# Design review: a minibinder against a bacterial DUF4258 domain-containing protein

Target sequence: MRHILDAVRRAASTKLLFLPHAIRQMARPATMISAREVERAVAEGQIIEDYPEDVRGPSCLMLGSGEGRPIHVVCSPKDEYLAIITAYVPDPSQWSPDFRRRVP

Starting binder, 75 residues: MIIVLKESVFNFRGYRIIAKVEDLNGSKFLSFKATPLDGSSDDEEAYEFGVQVSSVEEIEEKAKELFKIFIKDNQ

Computed backbone of the complex, before any changes:
């Protein structure tokens, strides 16, 4: 059985590459997510959703703790890097209080 | 706040590379845009990636390294 978390941790220790969408989301004035927050989230955070059939390759949604707030990071491990697909501060109206489950 | 700290334009392996280091929320990101020199595609098919860097130095060398990884992964 293969665990995407092992692949994510290994890729993250090599290099993070940020896709354009992720950079634009991180730079939004309302949230302003730093590269340090993303790095911490993928190194220490938890996988809360798994997307094995993502067209961009196997990917997952990770929950981490930013600077006093939760952040979500979608990433895909590659051979030589971890691709950061997007990052955002989850909307509390769309997520459970612990930000791990979507609100129906 | 996004601030362009340094920009470099050069040719590499048949592409025109525009590389920038930007300060995004206290972190420096190197990104590049690569457009084929032979006119086989336009700007809409340019390749873009960003990586965190510690300084604005060696922007061309870092951009070439990033371009090699991106092209390998997309071939």
């Amino acid at each position: 059985m293969r665990h995407i978390l092992d692949a994510v941790r290994r890729a993250a220790s090599t290099k993070l590459l940020f896709l354009p969408h992720a950079i634009r989301q991180m730079a939004r004035p309302a949230t302003m997510i730093s590269a340090r927050e993303v790095e911490r989230a993928v190194a220490e955070g938890q996988i809360i959703e798994d997307y094995p059939e993502d067209v961009r390759g196997p990917s997952c949604l990770m929950l981490g703790s930013g600077e006093g707030r939760p952040i979500h990071v979608v990433c895909s491990p590659k051979d030589e890097y971890l691709a950061i697909i997007t990052a955002y501060v989850p909307d509390p109206s769309q997520w459970s209080p612990d930000f791990r489950r979507r609100v129906p | 706040m996004i601030i362009v700290l340094k920009e470099s334009v050069f040719n590499f392996r048949g592409y025109r590379i525009i590389a920038k280091v930007e300060d995004l929320n206290g972190s420096k990101f190197l990104s590049f845009k690569a457009t084929p020199l032979d006119g086989s595609s336009d700007d809409e098919e340019a390749y873009e990636f960003g990586v965190q860097v510690s300084s604005v130095e060696e922007i061309e060398e870092k951009a070439k390294e990033l371009f090699k990884i991106f092209i390998k992964d997309n071939q």

The site comprised a target strand (L16 to F18), helical residues including I23, M26, A27 and A35, and loops bearing K15, L19, M32, E80 and Y81. The binder's fourth strand paired with the target strand, flanked by the binder's helix and the hairpin of its second and third strands.

All structures and outcomes here were computed by prediction, and none was measured. Each variant was compared with the parent sequence, the best design up to then. Residues belong to the binder unless marked as the target's.

## The hairpin and the helix end

The first variant combined L to I at position 24 with N to D at position 25. L24 had lain against target I23 and A27, while N25 touched target M32 and hydrogen-bonded to the backbone of target M26. The modelled interaction got weaker, and no reliable pose emerged. Aspartate may suit backbone carbonyls poorly, though neither substitution was tested alone.

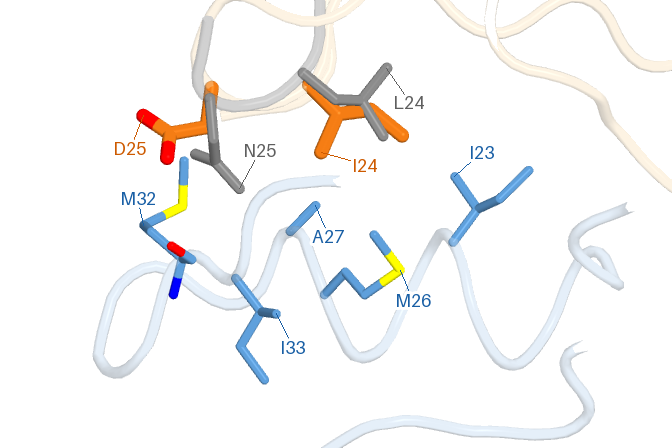
Positions 24 (L to I) and 25 (N to D), with old side chains gray, new ones orange, and target I23, M26, A27 and M32 blue. Each close-up shows one of several predicted models, with close polar atoms joined by dashes; the description keeps to bonds found in a majority of the models.

Next, I to R at position 2 accompanied L to I at position 24. Both old residues had touched target A27, and L24 also target I23. The modelled interaction held steady. I24 kept target A27, and R2 grazed target I23 and R24. This tolerance points to aspartate as the likelier cause of the earlier loss.

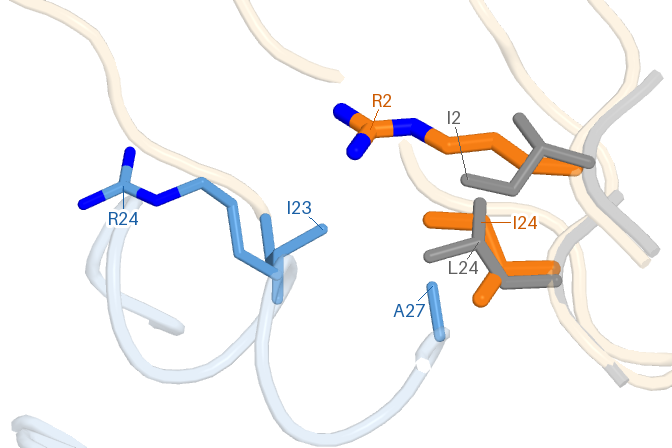
Positions 2 (I to R) and 24 (L to I), with target I23, R24 and A27.

D to N at position 73 altered a residue that rested on target Y81 and hydrogen-bonded to it. Predicted strength stayed about the same. N73 kept the packing without the bond, suggesting that the bond was dispensable.

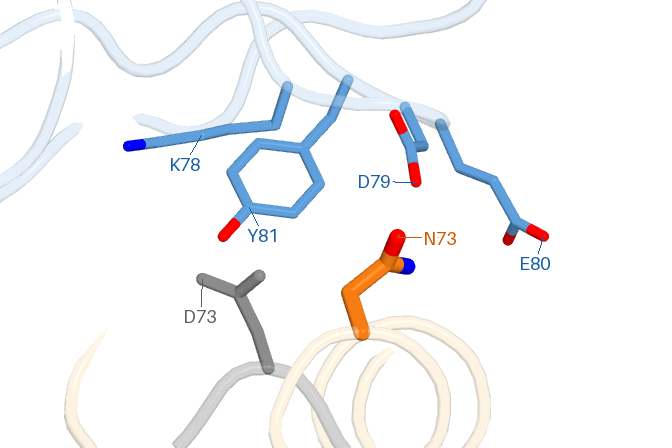
Position 73 (D to N), with target K78 to Y81.

## The paired strand and its flanks

G to A at position 50 came with V to Q at position 51. G50 had made a backbone hydrogen bond with target F18, and V51 had touched target K15 and L17. The modelled interaction got stronger, and both substitutions were kept. A50 preserved the bond and reached target I23, while Q51 retained target L17. Alanine may have filled a gap or steadied the strand, but its share is unknown.

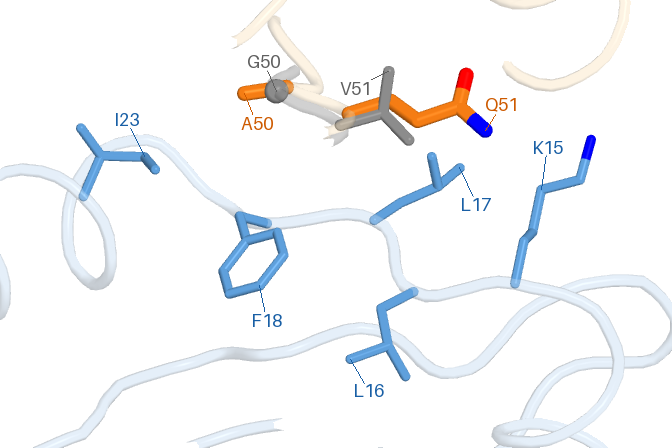
Positions 50 (G to A) and 51 (V to Q), with target K15, L17, F18 and I23.

L to M at position 24 replaced the leucine against target I23 and A27. The modelled interaction was essentially unchanged, so leucine stayed. Methionine additionally reached target M26, without evident benefit.

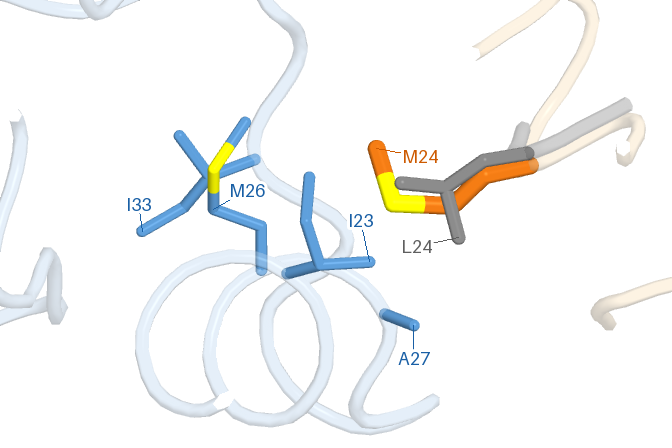
Position 24 (L to M), with target I23, M26 and A27.

F to I at position 29 was paired with A to W at position 50. Both old residues had contacted target F18 and I23. Predicted strength was similar, and the parent sequence stood. I29 lost steady contact, whereas W50 kept the backbone bond and spread over target F18, L19, P20 and I23. A loss and a gain may have cancelled.

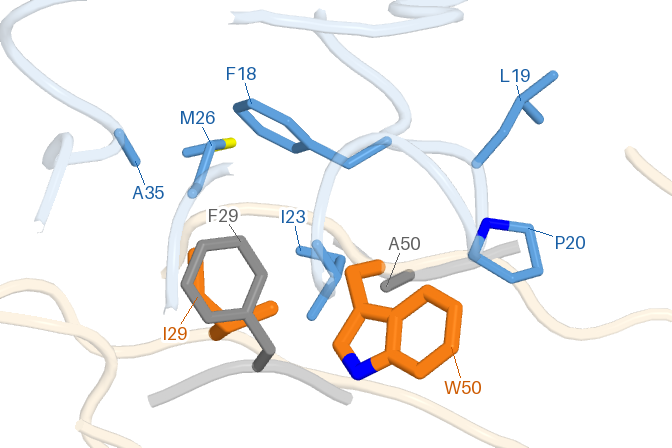
Positions 29 (F to I) and 50 (A to W), with target F18, L19, P20 and I23.

Another variant carried N to H at position 25 and F to Y at position 49. N25 had engaged target M26 and M32, and F49 had covered target L17, L19 and Y81. The modelled interaction hardly moved, and neither was retained. Y49 made the same contacts, while H25 kept target M32 without the hydrogen bond, which therefore seemed inessential.

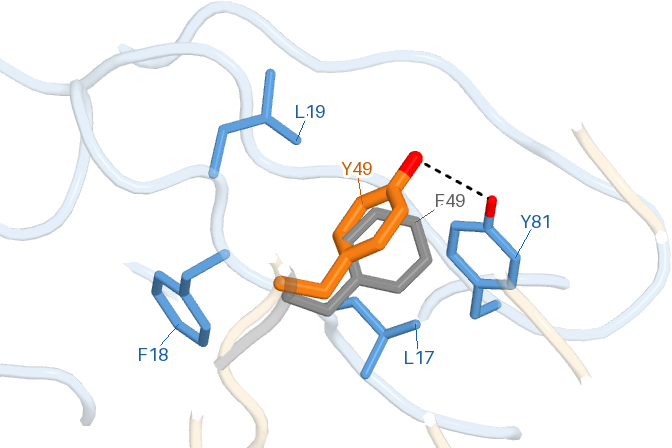
Position 49 (F to Y), with target L17, L19 and Y81.

L to Y at position 66 and D to L at position 73 changed the helix residues facing target L17 and Y81, respectively. This weakened the modelled interaction and left the binder's placement uncertain. Tyrosine may have been too bulky, or leucine unsuited to a polar spot.

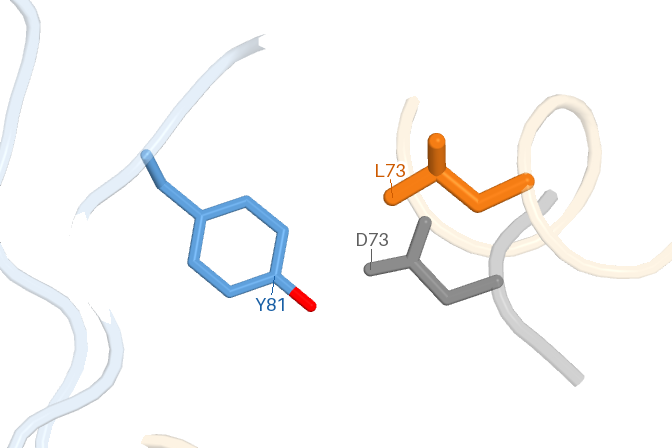
Position 73 (D to L), with target Y81.

L to E at position 24 and F to D at position 29 replaced residues that together covered target F18, I23 and A27. The modelled interaction got much weaker, with no dependable pose. Burying carboxylates against this nonpolar patch was probably costly.

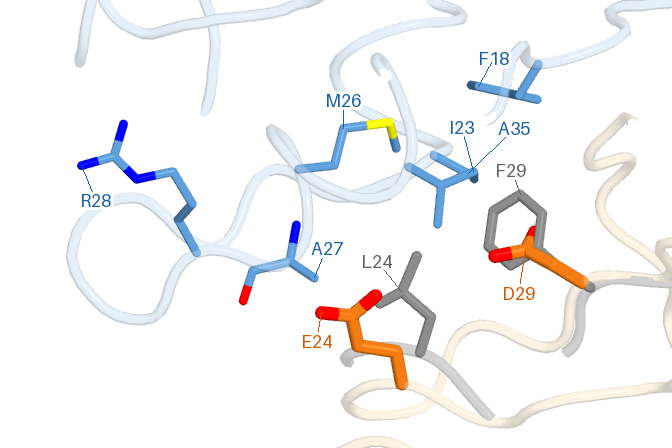
Positions 24 (L to E) and 29 (F to D), overlaid on the parent's pose beside target F18, I23 and A27.

Q to V at position 52 changed a residue that only brushed target A35. The modelled interaction strengthened, and valine joined the parent sequence. V52 lightly touched target F18, A35 and E39, while L24, N25 and F29 gained contacts with target M26, I33 and A35, respectively. Valine's preference for strands may have helped seat the sheet.

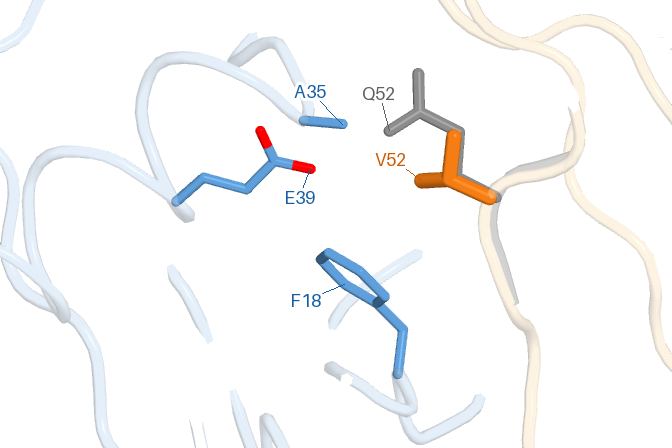
Position 52 (Q to V), with target F18, A35 and E39.

S to I at position 27 came with F to A at position 49. S27 had grazed target A35, and F49 had lain on target L17, L19 and Y81. The pair gave a stronger modelled interaction and was carried forward. I27 had no steady contact and A49 only skimmed target F18, but E48 met target P20, F70 met target L17, and Q51 hydrogen-bonded to target K15. Other contacts, including A50 with target I23, disappeared. The interface may have resettled around the smaller residue.

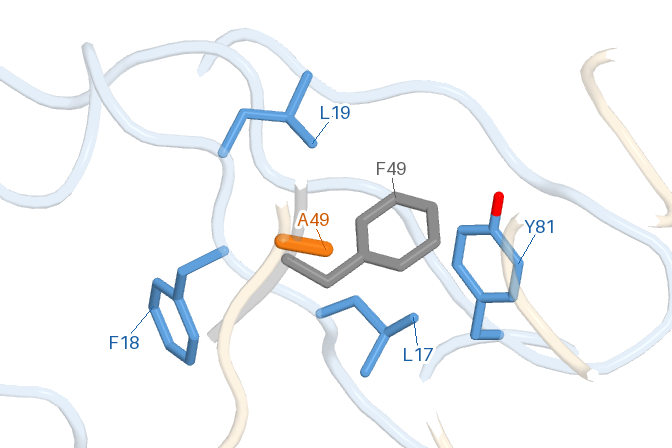
Position 49 (F to A), with target L17, F18, L19 and Y81.

## The helix face

K to N at position 72 replaced the salt-bridge partner of target E80. The modelled interaction got weaker. N72 made no lasting contact, so the lost charge pair was the likely cause.

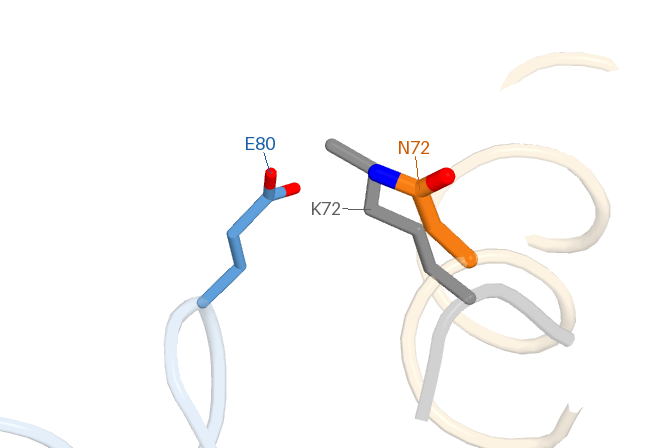
Position 72 (K to N), with target E80.

L to D at position 66 replaced a leucine resting on target L17. The modelled interaction got stronger, and aspartate was adopted. D66 still touched target L17 and formed a salt bridge with target K15, which lost its bond to Q51. A and I at positions 49 and 69 also reached target L17. The nearby lysine probably made an acid favorable here.

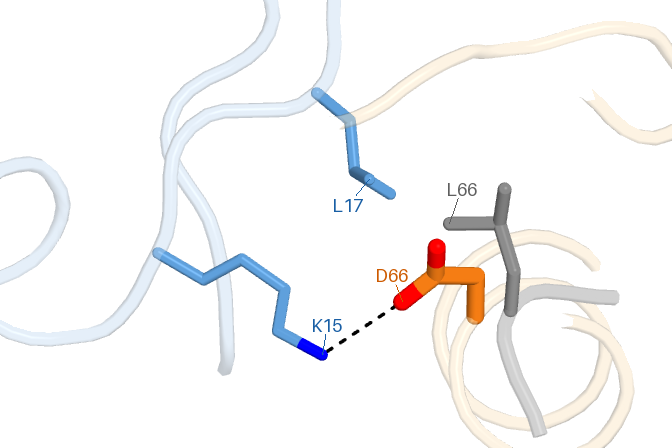
Position 66 (L to D), with target K15 and L17.

## The sheet and its surroundings

A to P at position 46 altered a loop residue with no steady target contact. Predicted strength stayed level, and alanine remained. Proline made no contact either, which probably explains the indifference.

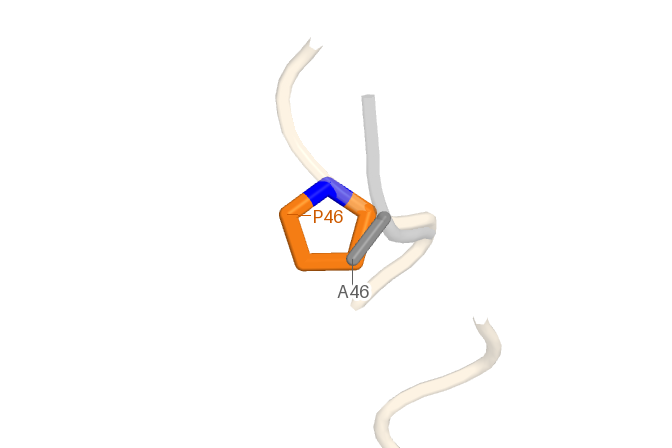
Position 46 (A to P), with no target residue close enough to draw.

F to W at position 29 was combined with F to L at position 70. F29 had touched target F18, I23 and A35, and F70 target L17, L19 and Y81. A much weaker modelled interaction resulted. W29 kept its contacts and added target M26, but L70 merely grazed target Y81. Lost packing at position 70 is a plausible cause, although crowding by tryptophan cannot be excluded.

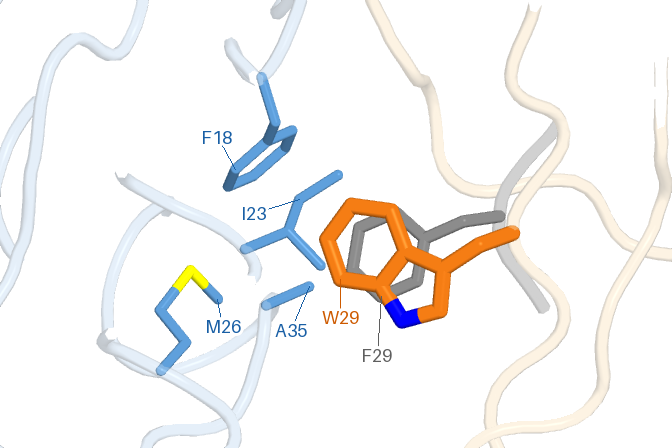
Position 29 (F to W), with target F18, I23, M26 and A35.

E to Y at position 48 accompanied A to P at position 50. E48 had rested on target P20, and A50 had paired with the backbone of target F18. The modelled interaction weakened sharply, and the binder could not be placed reliably. Proline lacks an amide hydrogen and probably disrupted strand pairing, though tyrosine may have contributed.

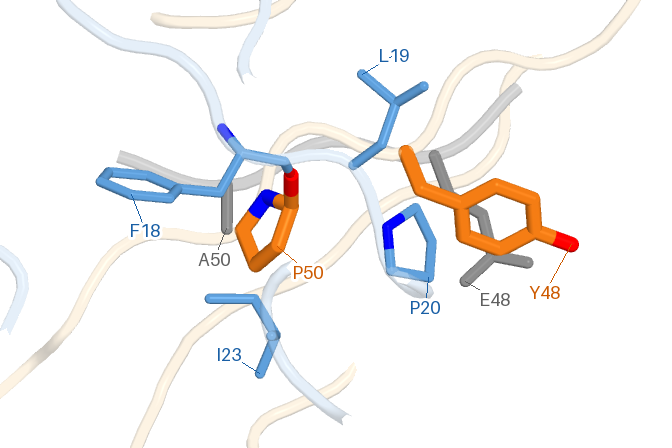
Positions 48 (E to Y) and 50 (A to P), with target F18 and P20.

A to L at position 49 enlarged a residue touching target L17. The modelled interaction was comparable, so alanine stayed. L49 also reached target L19 and Y81, but F29, E48 and D66 lost packing against target F18, P20 and L17, respectively, perhaps offsetting the gain.

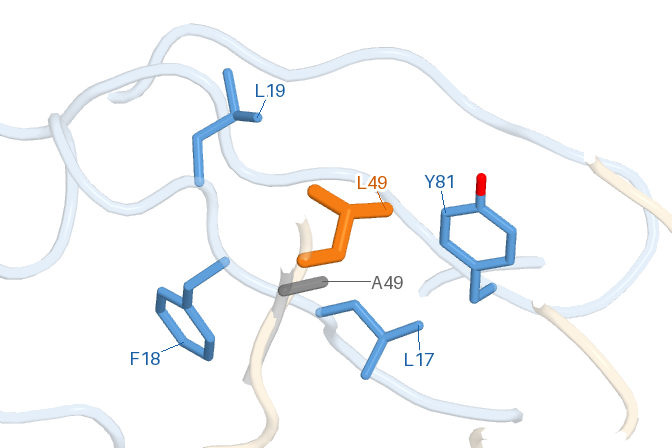
Position 49 (A to L), with target L17, L19 and Y81.

E to I at position 22 came with I to S at position 27. E22 had lacked steady contact, while I27 by then lay against target A35. The modelled interaction got stronger, and both were kept. I22 made no steady contact and S27 only brushed target A35, but I2 gained target A27 and L24 gained target I23 and M26. The substituted residues' own contacts do not explain the result, which may reflect a better-formed hairpin.

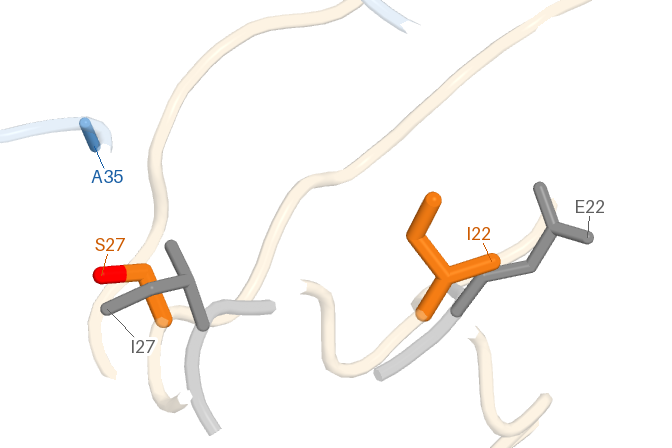
Positions 22 (E to I) and 27 (I to S), with target A35.

## The whole interface

That last variant was the best overall, with a confidently predicted interface and a far stronger modelled interaction than the start. It differed from the start by I22, A49, A50, Q51, V52 and D66.

Final binder: MIIVLKESVFNFRGYRIIAKVIDLNGSKFLSFKATPLDGSSDDEEAYEAAQVVSSVEEIEEKAKEDFKIFIKDNQ

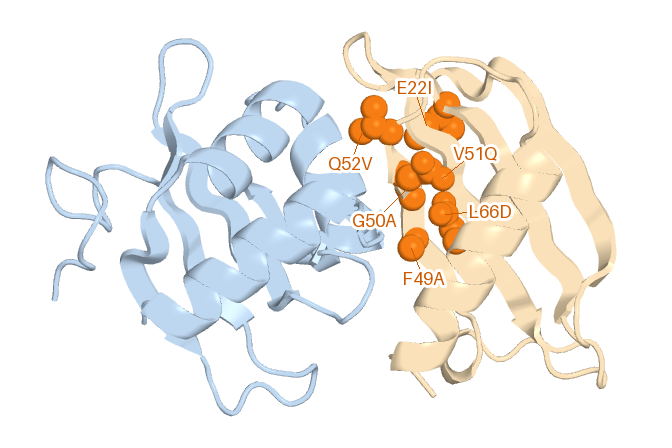
The final complex, with the target pale blue, the binder pale orange and side chains that differ from the start as orange spheres.

The predictions favor a strand that pairs with target F18 through the backbone of position 50, with valine at 52 and no need for bulk at 49. They favor hydrophobic side chains on both flanks: L24 and F29 over target F18, I23, M26 and A27, and I69 and F70 around target L17 and Y81. At the rim they favor complementary charges, an acid at 66 for target K15 and lysine at 72 for target E80, along with a neutral polar residue at 25.

The predictions argue against removing the charge at 72. Less certainly, because these substitutions came in pairs, they disfavor proline at 50, acids at 24, 25 or 29, shrinking F70 while enlarging F29, and tyrosine at 66 together with leucine at 73.